Edits to a minibinder against a Rhodobacterales SH3 domain-containing protein

The starting design was a helical minibinder of 66 residues, set against an SH3 domain-containing protein from Rhodobacterales. All structures and binding outcomes here were predicted by computer, and none was measured.

Target sequence: MFRLLIFASAAILAATMAWAGEVRMVNSPGDGFLNLRSGPGSDFAIILPMNHGSLVEVLETKGNWRRVLHEESGATGWAYGKYLAPFEGGVPIKFVYSPGDGYLNLRTGPGTGFAIIRRMYNGDAVEIVERKGSWVRVYHQSGAEGWCSEKYLRN

Starting design: MKERHRRLLKRFFTEEEREEFLRLYDSGASEEETLEELAKLIDVKANFKRFLEVRKIVRLIYKQER

Folding the sequences together gives this model.
Amino acid sequence: MFRLLIFASAAILAATMAWAGEVRMVNSPGDGFLNLRSGPGSDFAIILPMNHGSLVEVLETKGNWRRVLHEESGATGWAYGKYLAPFEGGVPIKFVYSPGDGYLNLRTGPGTGFAIIRRMYNGDAVEIVERKGSWVRVYHQSGAEGWCSEKYLRN
Amino acid sequence: MKERHRRLLKRFFTEEEREEFLRLYDSGASEEETLEELAKLIDVKANFKRFLEVRKIVRLIYKQER
Repeated sequence: MFRLLIFASAAILAATMAWAGEVRMVNSPGDGFLNLRSGPGSDFAIILPMNHGSLVEVLETKGNWRRVLHEESGATGWAYGKYLAPFEGGVPIKFVYSPGDGYLNLRTGPGTGFAIIRRMYNGDAVEIVERKGSWVRVYHQSGAEGWCSEKYLRN
Repeated sequence: MKERHRRLLKRFFTEEEREEFLRLYDSGASEEETLEELAKLIDVKANFKRFLEVRKIVRLIYKQER
């Protein structure tokens, strides 16, 4: 006589599929985005542009391509792995290095004609959040945001 | 709150950070107010890269849940 024992299988599989995927960050500060595509290649249709600094969960790898869940949109698709940086401990930062003056001005816009918000001093840390030519918009360790010349930022 | 967001909190926040975030969020604090309190908890000056990780998750949750 055959006995049915089917209840535990579904629960066990659901538990073992709990949310273990690697989280990475879109690292495309020049373009400001990375395309999410319907397949693993540049010939596949673009689903949406993922903003620089947004988070993805990596679901699958095929060559240089990653199938990802884009956290901000909830969409799943494929993205080129080169532009997916480690998130934990991998958020890119730079340090102010202005050997002449000892400081770098943080401005309201990308150029020397824009008003100064504050000074940032040598050794201060910033996150680059946008690029426009030789100027970058940064989040400074003080919590201030603004524009500065990338010339005076180093690794 | 969406399950994927709870997963991010569990994975990337310490227990203390997660408890403080949820207390503030559930009480109706703004994104800015929440980040100010977490900045105190984390000691941003000493732990800037750590705070940046937390901030990205906070901003994501406030954008998607509101």

The binder met the target with helices 1 and 4. On helix 4, Phe48, Phe51 and Leu52 gathered around the target's Tyr139, while Glu53, Lys56 and Ile57 lay against its Phe87. On helix 1, Arg4, Arg7 and Arg11 made polar contacts, and Phe12 also reached the target's Phe87. Each mutant was compared with the parent sequence, meaning the best design up to that point.

1. K56Q replaced a helix 4 lysine that lay against the target's Met25, Leu55, Phe87 and Val91, hydrogen-bonded to its Gly53 backbone and formed a salt bridge with its Glu127. After this edit, the binder was predicted to hold the target more loosely than the parent sequence did. No reliable pose emerged, though glutamine may have been a poor fit for this partly hydrophobic site.

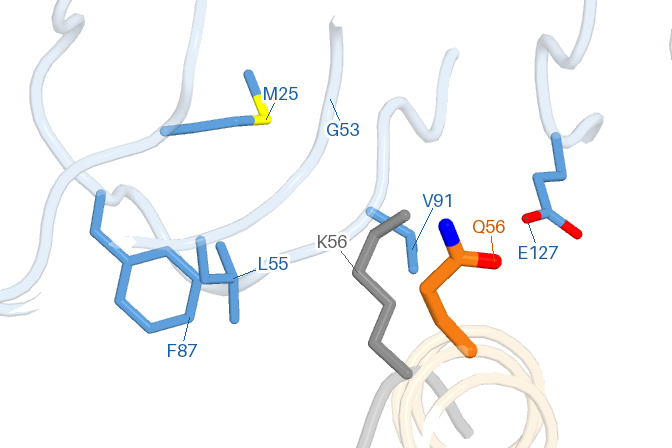
K56Q, with the old side chain gray, the new one orange, and target residues including Met25, Phe87 and Glu127 blue. Only one of the repeated predictions is pictured each time, with dashes for its possible hydrogen bonds; the discussion ignores those that don't recur across predictions.

2. R11Y changed the helix 1 arginine that hydrogen-bonded to the backbone of the target's Gly21. The variant probably bound less strongly, according to the prediction. Its placement was uncertain, but a bulky, neutral ring may have been no substitute for a flexible, positive side chain.

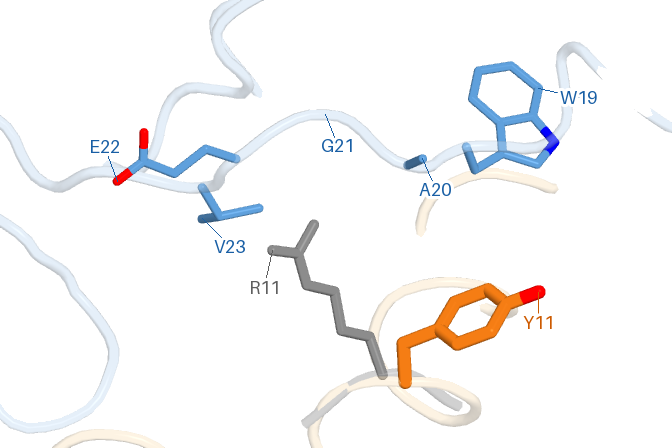
R11Y laid onto the parent's pose, near target residues Trp19 to Val23.

3. K56T put threonine in place of the lysine that reached the target's Gly53 and Glu127. The edit left the computed hold looser than that of the parent sequence. The new contacts could not be assigned; a short, branched side chain perhaps fell short of those partners.

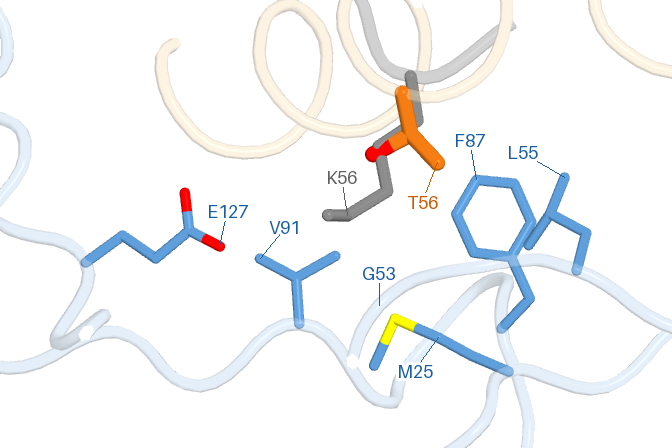
K56T beside the target's Met25, Gly53, Phe87 and Glu127.

4. R4M and F51D came together. The binder's Arg4 had made a salt bridge and a backbone hydrogen bond with the target's Glu71, and Phe51 had rested on the target's Tyr139. With both in place, the binder appeared to underperform the parent sequence in the prediction, and no dependable pose was found. Losing a charge pair or putting a carboxylate against an aromatic ring could each have been costly.

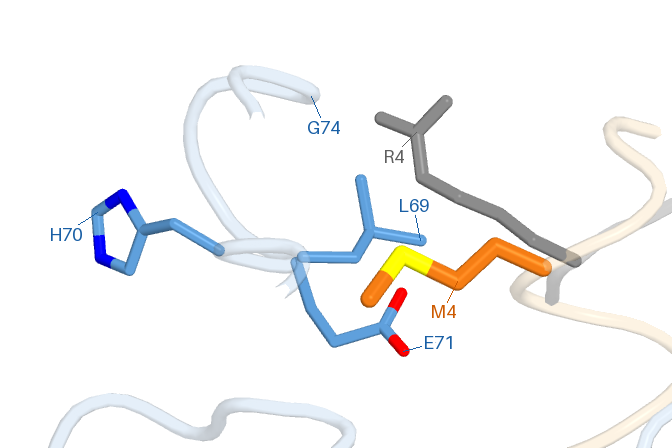
R4M laid onto the parent's pose, near the target's Leu69, His70, Glu71 and Gly74.

5. K56A trimmed the lysine lying across the target's Met25, Leu55, Phe87 and Val91 to a methyl group. Taken alone, this variant was expected to bind less tightly than the parent sequence. Its pose was unresolved, but alanine presumably gave up both packing and polar bonding.

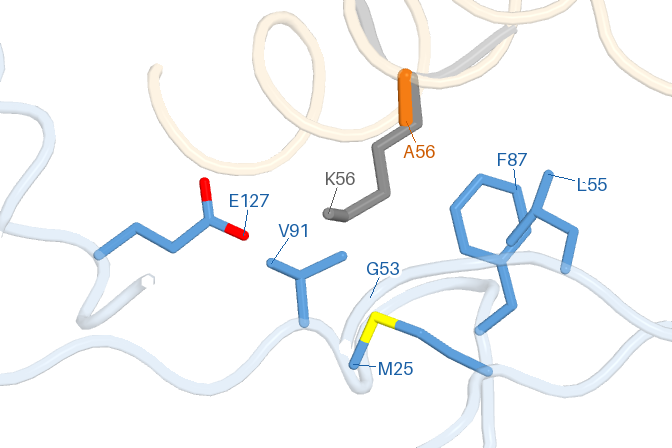
K56A laid onto the parent's pose, near the target's Met25, Leu55, Phe87 and Val91.

6. K56M exchanged the same lysine, with its bonds to the target's Gly53 and Glu127, for a nonpolar chain of similar length. Afterward, the modelled binder held on more loosely than the parent sequence. There was no trustworthy pose to inspect, but the result suggested that hydrophobic length alone was insufficient.

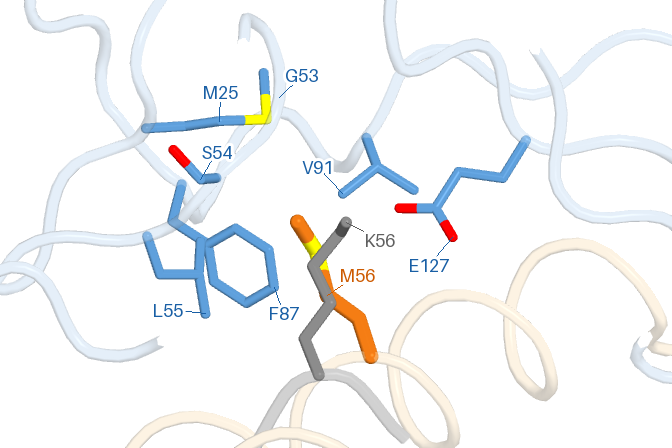
K56M beside the target's Met25, Gly53, Leu55, Phe87 and Glu127.

7. K56H placed histidine where the lysine had spanned the target's Met25, Phe87 and Glu127. The edit left the predicted hold far tighter than that of the parent sequence, and it was carried forward. His56 nestled against those same residues and hydrogen-bonded to Glu127. A compact, rigid ring able to pack and bond at once probably suited this mixed site. The gain came even though the binder's Arg7 and Arg11 lost their bonds to the target's Glu57 and Gly21.

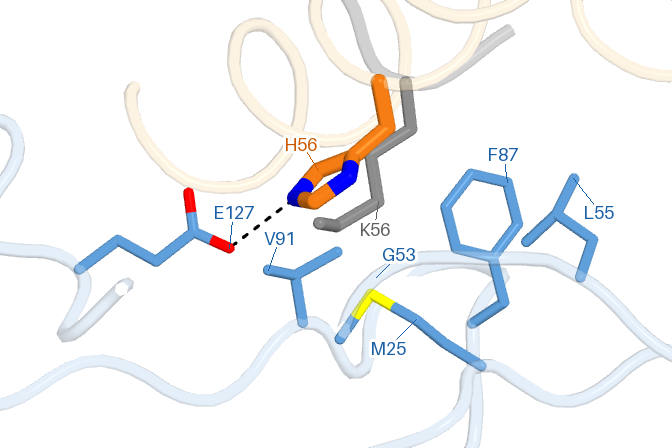
K56H beside the target's Met25, Gly53, Phe87 and Glu127.

8. Q64V altered a glutamine late in helix 4 that by then only grazed the target's Glu71 and Glu72. With valine in place, the binder was predicted to outbind the parent sequence, and the edit was kept. Val64 settled against the target's Glu72, Leu60 traded the target's Leu55 for Glu71, and His56 gained a hydrogen bond to the target's Gly53 backbone. Valine may have fitted the nonpolar stem of Glu72 and helped seat the helix.

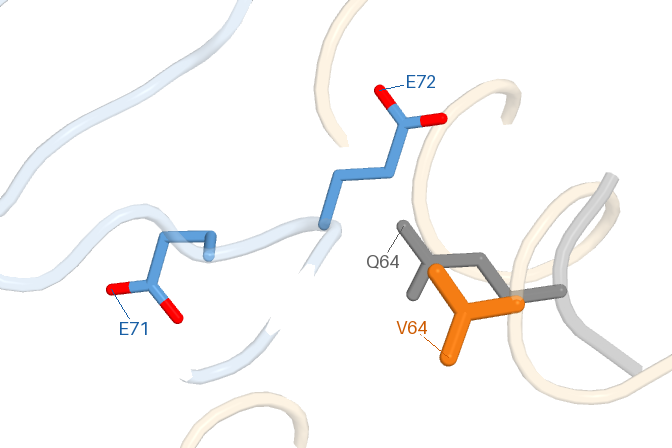
Q64V beside the target's Glu71 and Glu72.

9. R11K replaced an arginine that now hydrogen-bonded to the target's Gly21 backbone and formed a salt bridge with its Glu88. The variant probably bound about as strongly, as modelled, and the parent sequence stayed unchanged. Lys11 only brushed those partners, while the binder's Leu8 gained contact with the target's Val23. The retained positive charge, perhaps with that new packing, may have sufficed.

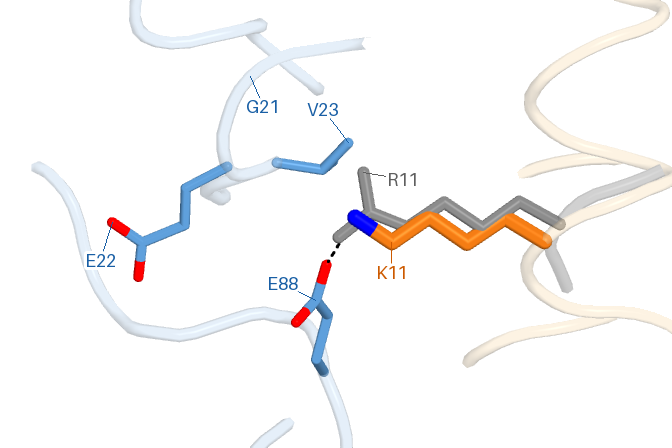
R11K beside the target's Gly21, Glu22, Val23 and Glu88.

10. E31L and H56F were combined. Glu31, on helix 3, had no lasting contact with the target, whereas His56 touched the target's Met25 and Phe87 and hydrogen-bonded to its Gly53 and Glu127. Taken together, the edits were predicted to make binding far less tight than in the parent sequence. No pose could be trusted. Phenylalanine's inability to make histidine's hydrogen bonds was a plausible cause, although E31L could also have contributed.

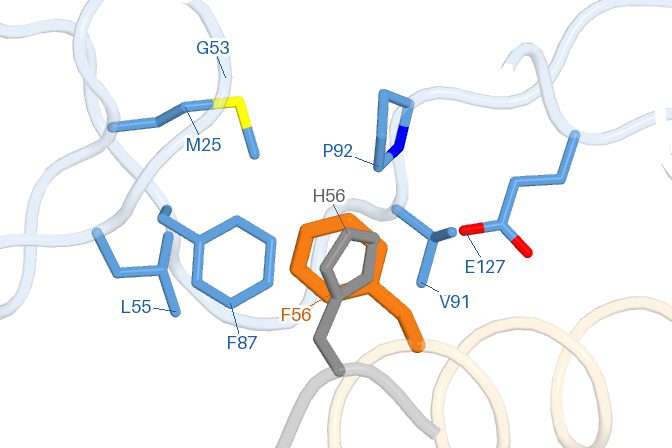
H56F beside the target's Met25, Gly53, Phe87 and Glu127.

11. F12I and E20A were made together. The binder's Phe12 had leaned on the target's Val23, Phe87 and Glu88, while Glu20, on helix 2, had no steady partner there. After these edits, the binder was computed to hold on more tightly than the parent sequence, and both were carried forward. Ile12 kept the same neighbours, and Ala20 stayed off the interface. The binder's Arg4 lost its salt bridge, but it and His5 gained hydrogen bonds to the target's backbone at Glu72 and Glu71, respectively. Helix 1 may have seated better, though neither edit could be credited alone.

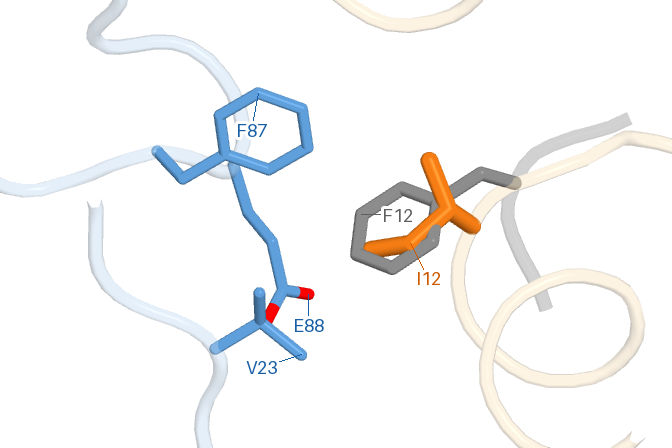
F12I beside the target's Val23, Phe87 and Glu88.

12. E53K reversed the charge of a helix 4 glutamate that lay on the target's Phe87 and Glu88 and hydrogen-bonded to its Gly89 backbone. The edit left the predicted hold far looser than that of the parent sequence. Lys53 bonded to the target's Phe87 backbone instead, and the binder's Arg11 and Ile12 both lost contact with the target's Glu88. Swapping a hydrogen-bond acceptor for a donor probably disturbed the fit along this loop, despite the nearby negative charge.

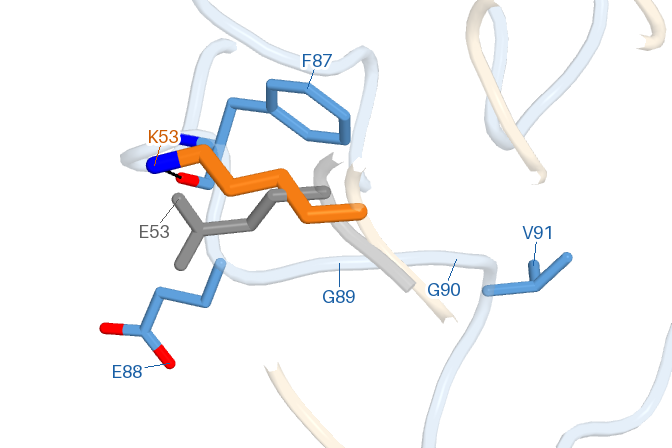
E53K beside target residues Phe87 to Val91.

13. K49H changed a helix 4 lysine that rested on the target's Ile93. With histidine in place, the modelled binder appeared roughly to match the parent sequence, and the edit was not kept. His49 preserved that contact and added a hydrogen bond to the target's Val91 backbone. The bond may merely have replaced one to water.

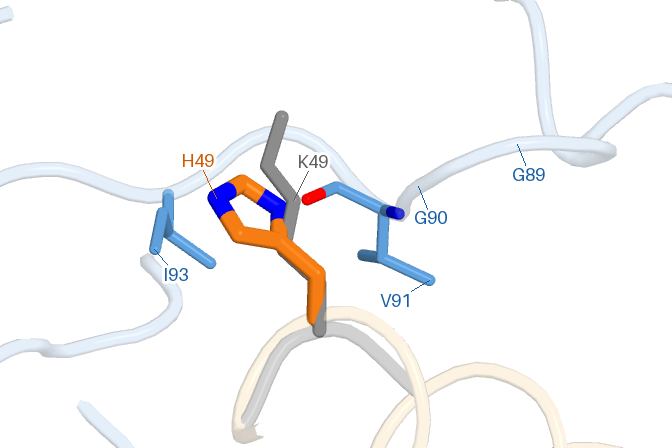
K49H beside the target's Gly89, Gly90, Val91 and Ile93.

14. R11V and I12T altered neighbours on helix 1. Arg11 had bonded to the target's Ala20 and Gly21 backbone and paired with its Glu88, while Ile12 had touched its Val23, Phe87 and Glu88. As a pair, the edits were expected to make binding far less tight than in the parent sequence. Thr12 retained only the target's Val23, which Val11 scarcely reached. Lost charge and reduced hydrophobic packing may both have mattered.

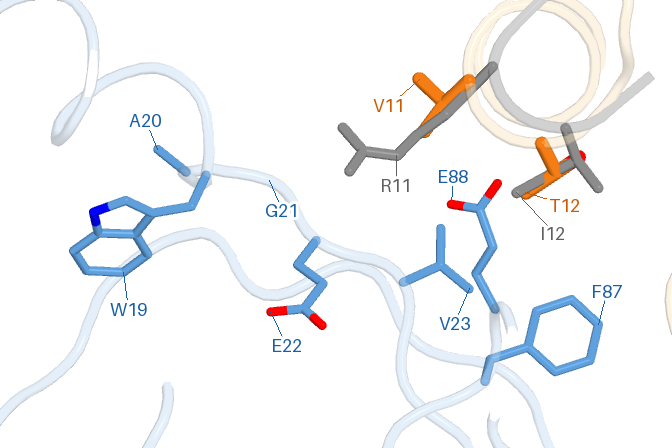
R11V and I12T beside the target's Ala20, Gly21, Val23, Phe87 and Glu88.

15. L52M replaced the helix 4 leucine tucked among the target's Val91, Glu127 and Tyr139. After the edit, the binder was predicted to hold on more loosely than the parent sequence. Met52 touched the same residues, so its contacts did not explain the result, though the binder's Arg4 and Arg11 lost some packing. Methionine's greater flexibility may have carried a cost.

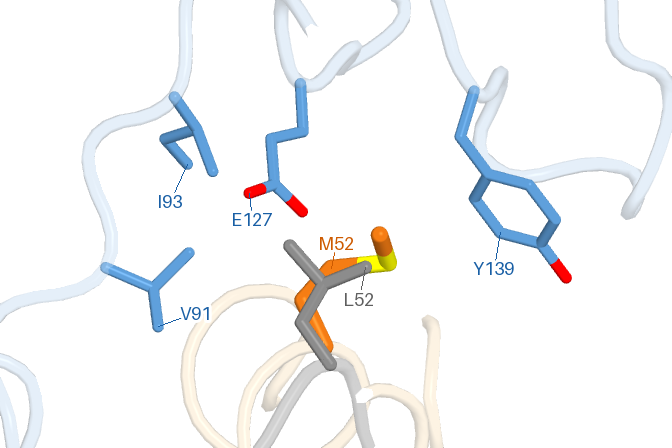
L52M beside the target's Val91, Ile93, Glu127 and Tyr139.

16. R11A removed the arginine side chain that engaged the target's Ala20, Gly21 and Glu88. By the prediction, the variant probably bound less strongly than the parent sequence. Ala11 hardly reached the target's Glu88, and Arg4 lost its bond to the target's Glu72 backbone. Since lysine had been tolerated and tyrosine had not, the position seemed to favor a long, positive side chain.

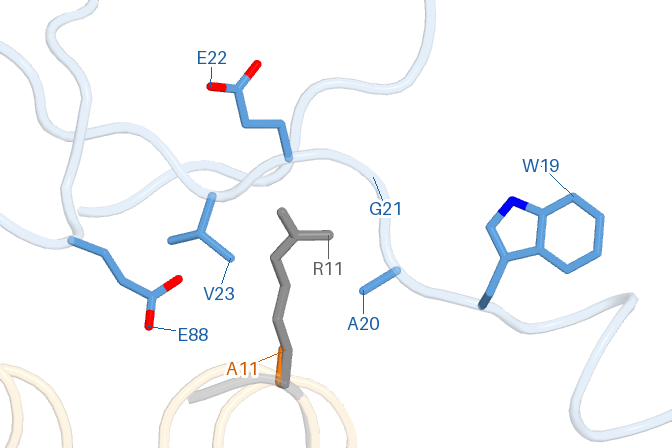
R11A beside the target's Ala20, Gly21, Val23 and Glu88.

The best design overall carried F12I, E20A, K56H and Q64V, and it was predicted to bind far more tightly than the starting design.

Final design: MKERHRRLLKRIFTEEEREAFLRLYDSGASEEETLEELAKLIDVKANFKRFLEVRHIVRLIYKVER

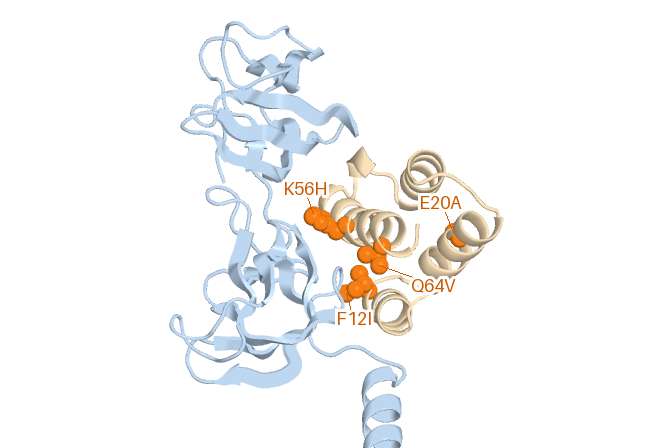
The final complex, with the target pale blue, the binder pale orange and the side chains that differ from the start as orange spheres.

On the binder's helix 4, the predictions favored histidine at 56 above all, packing against the target's Met25 and Phe87 while hydrogen-bonding to its Gly53 and Glu127. They also preferred leucine to methionine at 52, glutamate to lysine at 53, and valine to glutamine at 64. The binder's Phe48, Phe51 and Arg55 covered the target's Tyr139, although none was varied alone. On helix 1, the favored pattern was a long, positive side chain at 11 and, judging from paired edits, a hydrophobic one at 12 and arginine at 4. The changes to avoid were small, flexible neutral or purely hydrophobic residues at 56, charge reversal at 53 and uncharged residues at 11.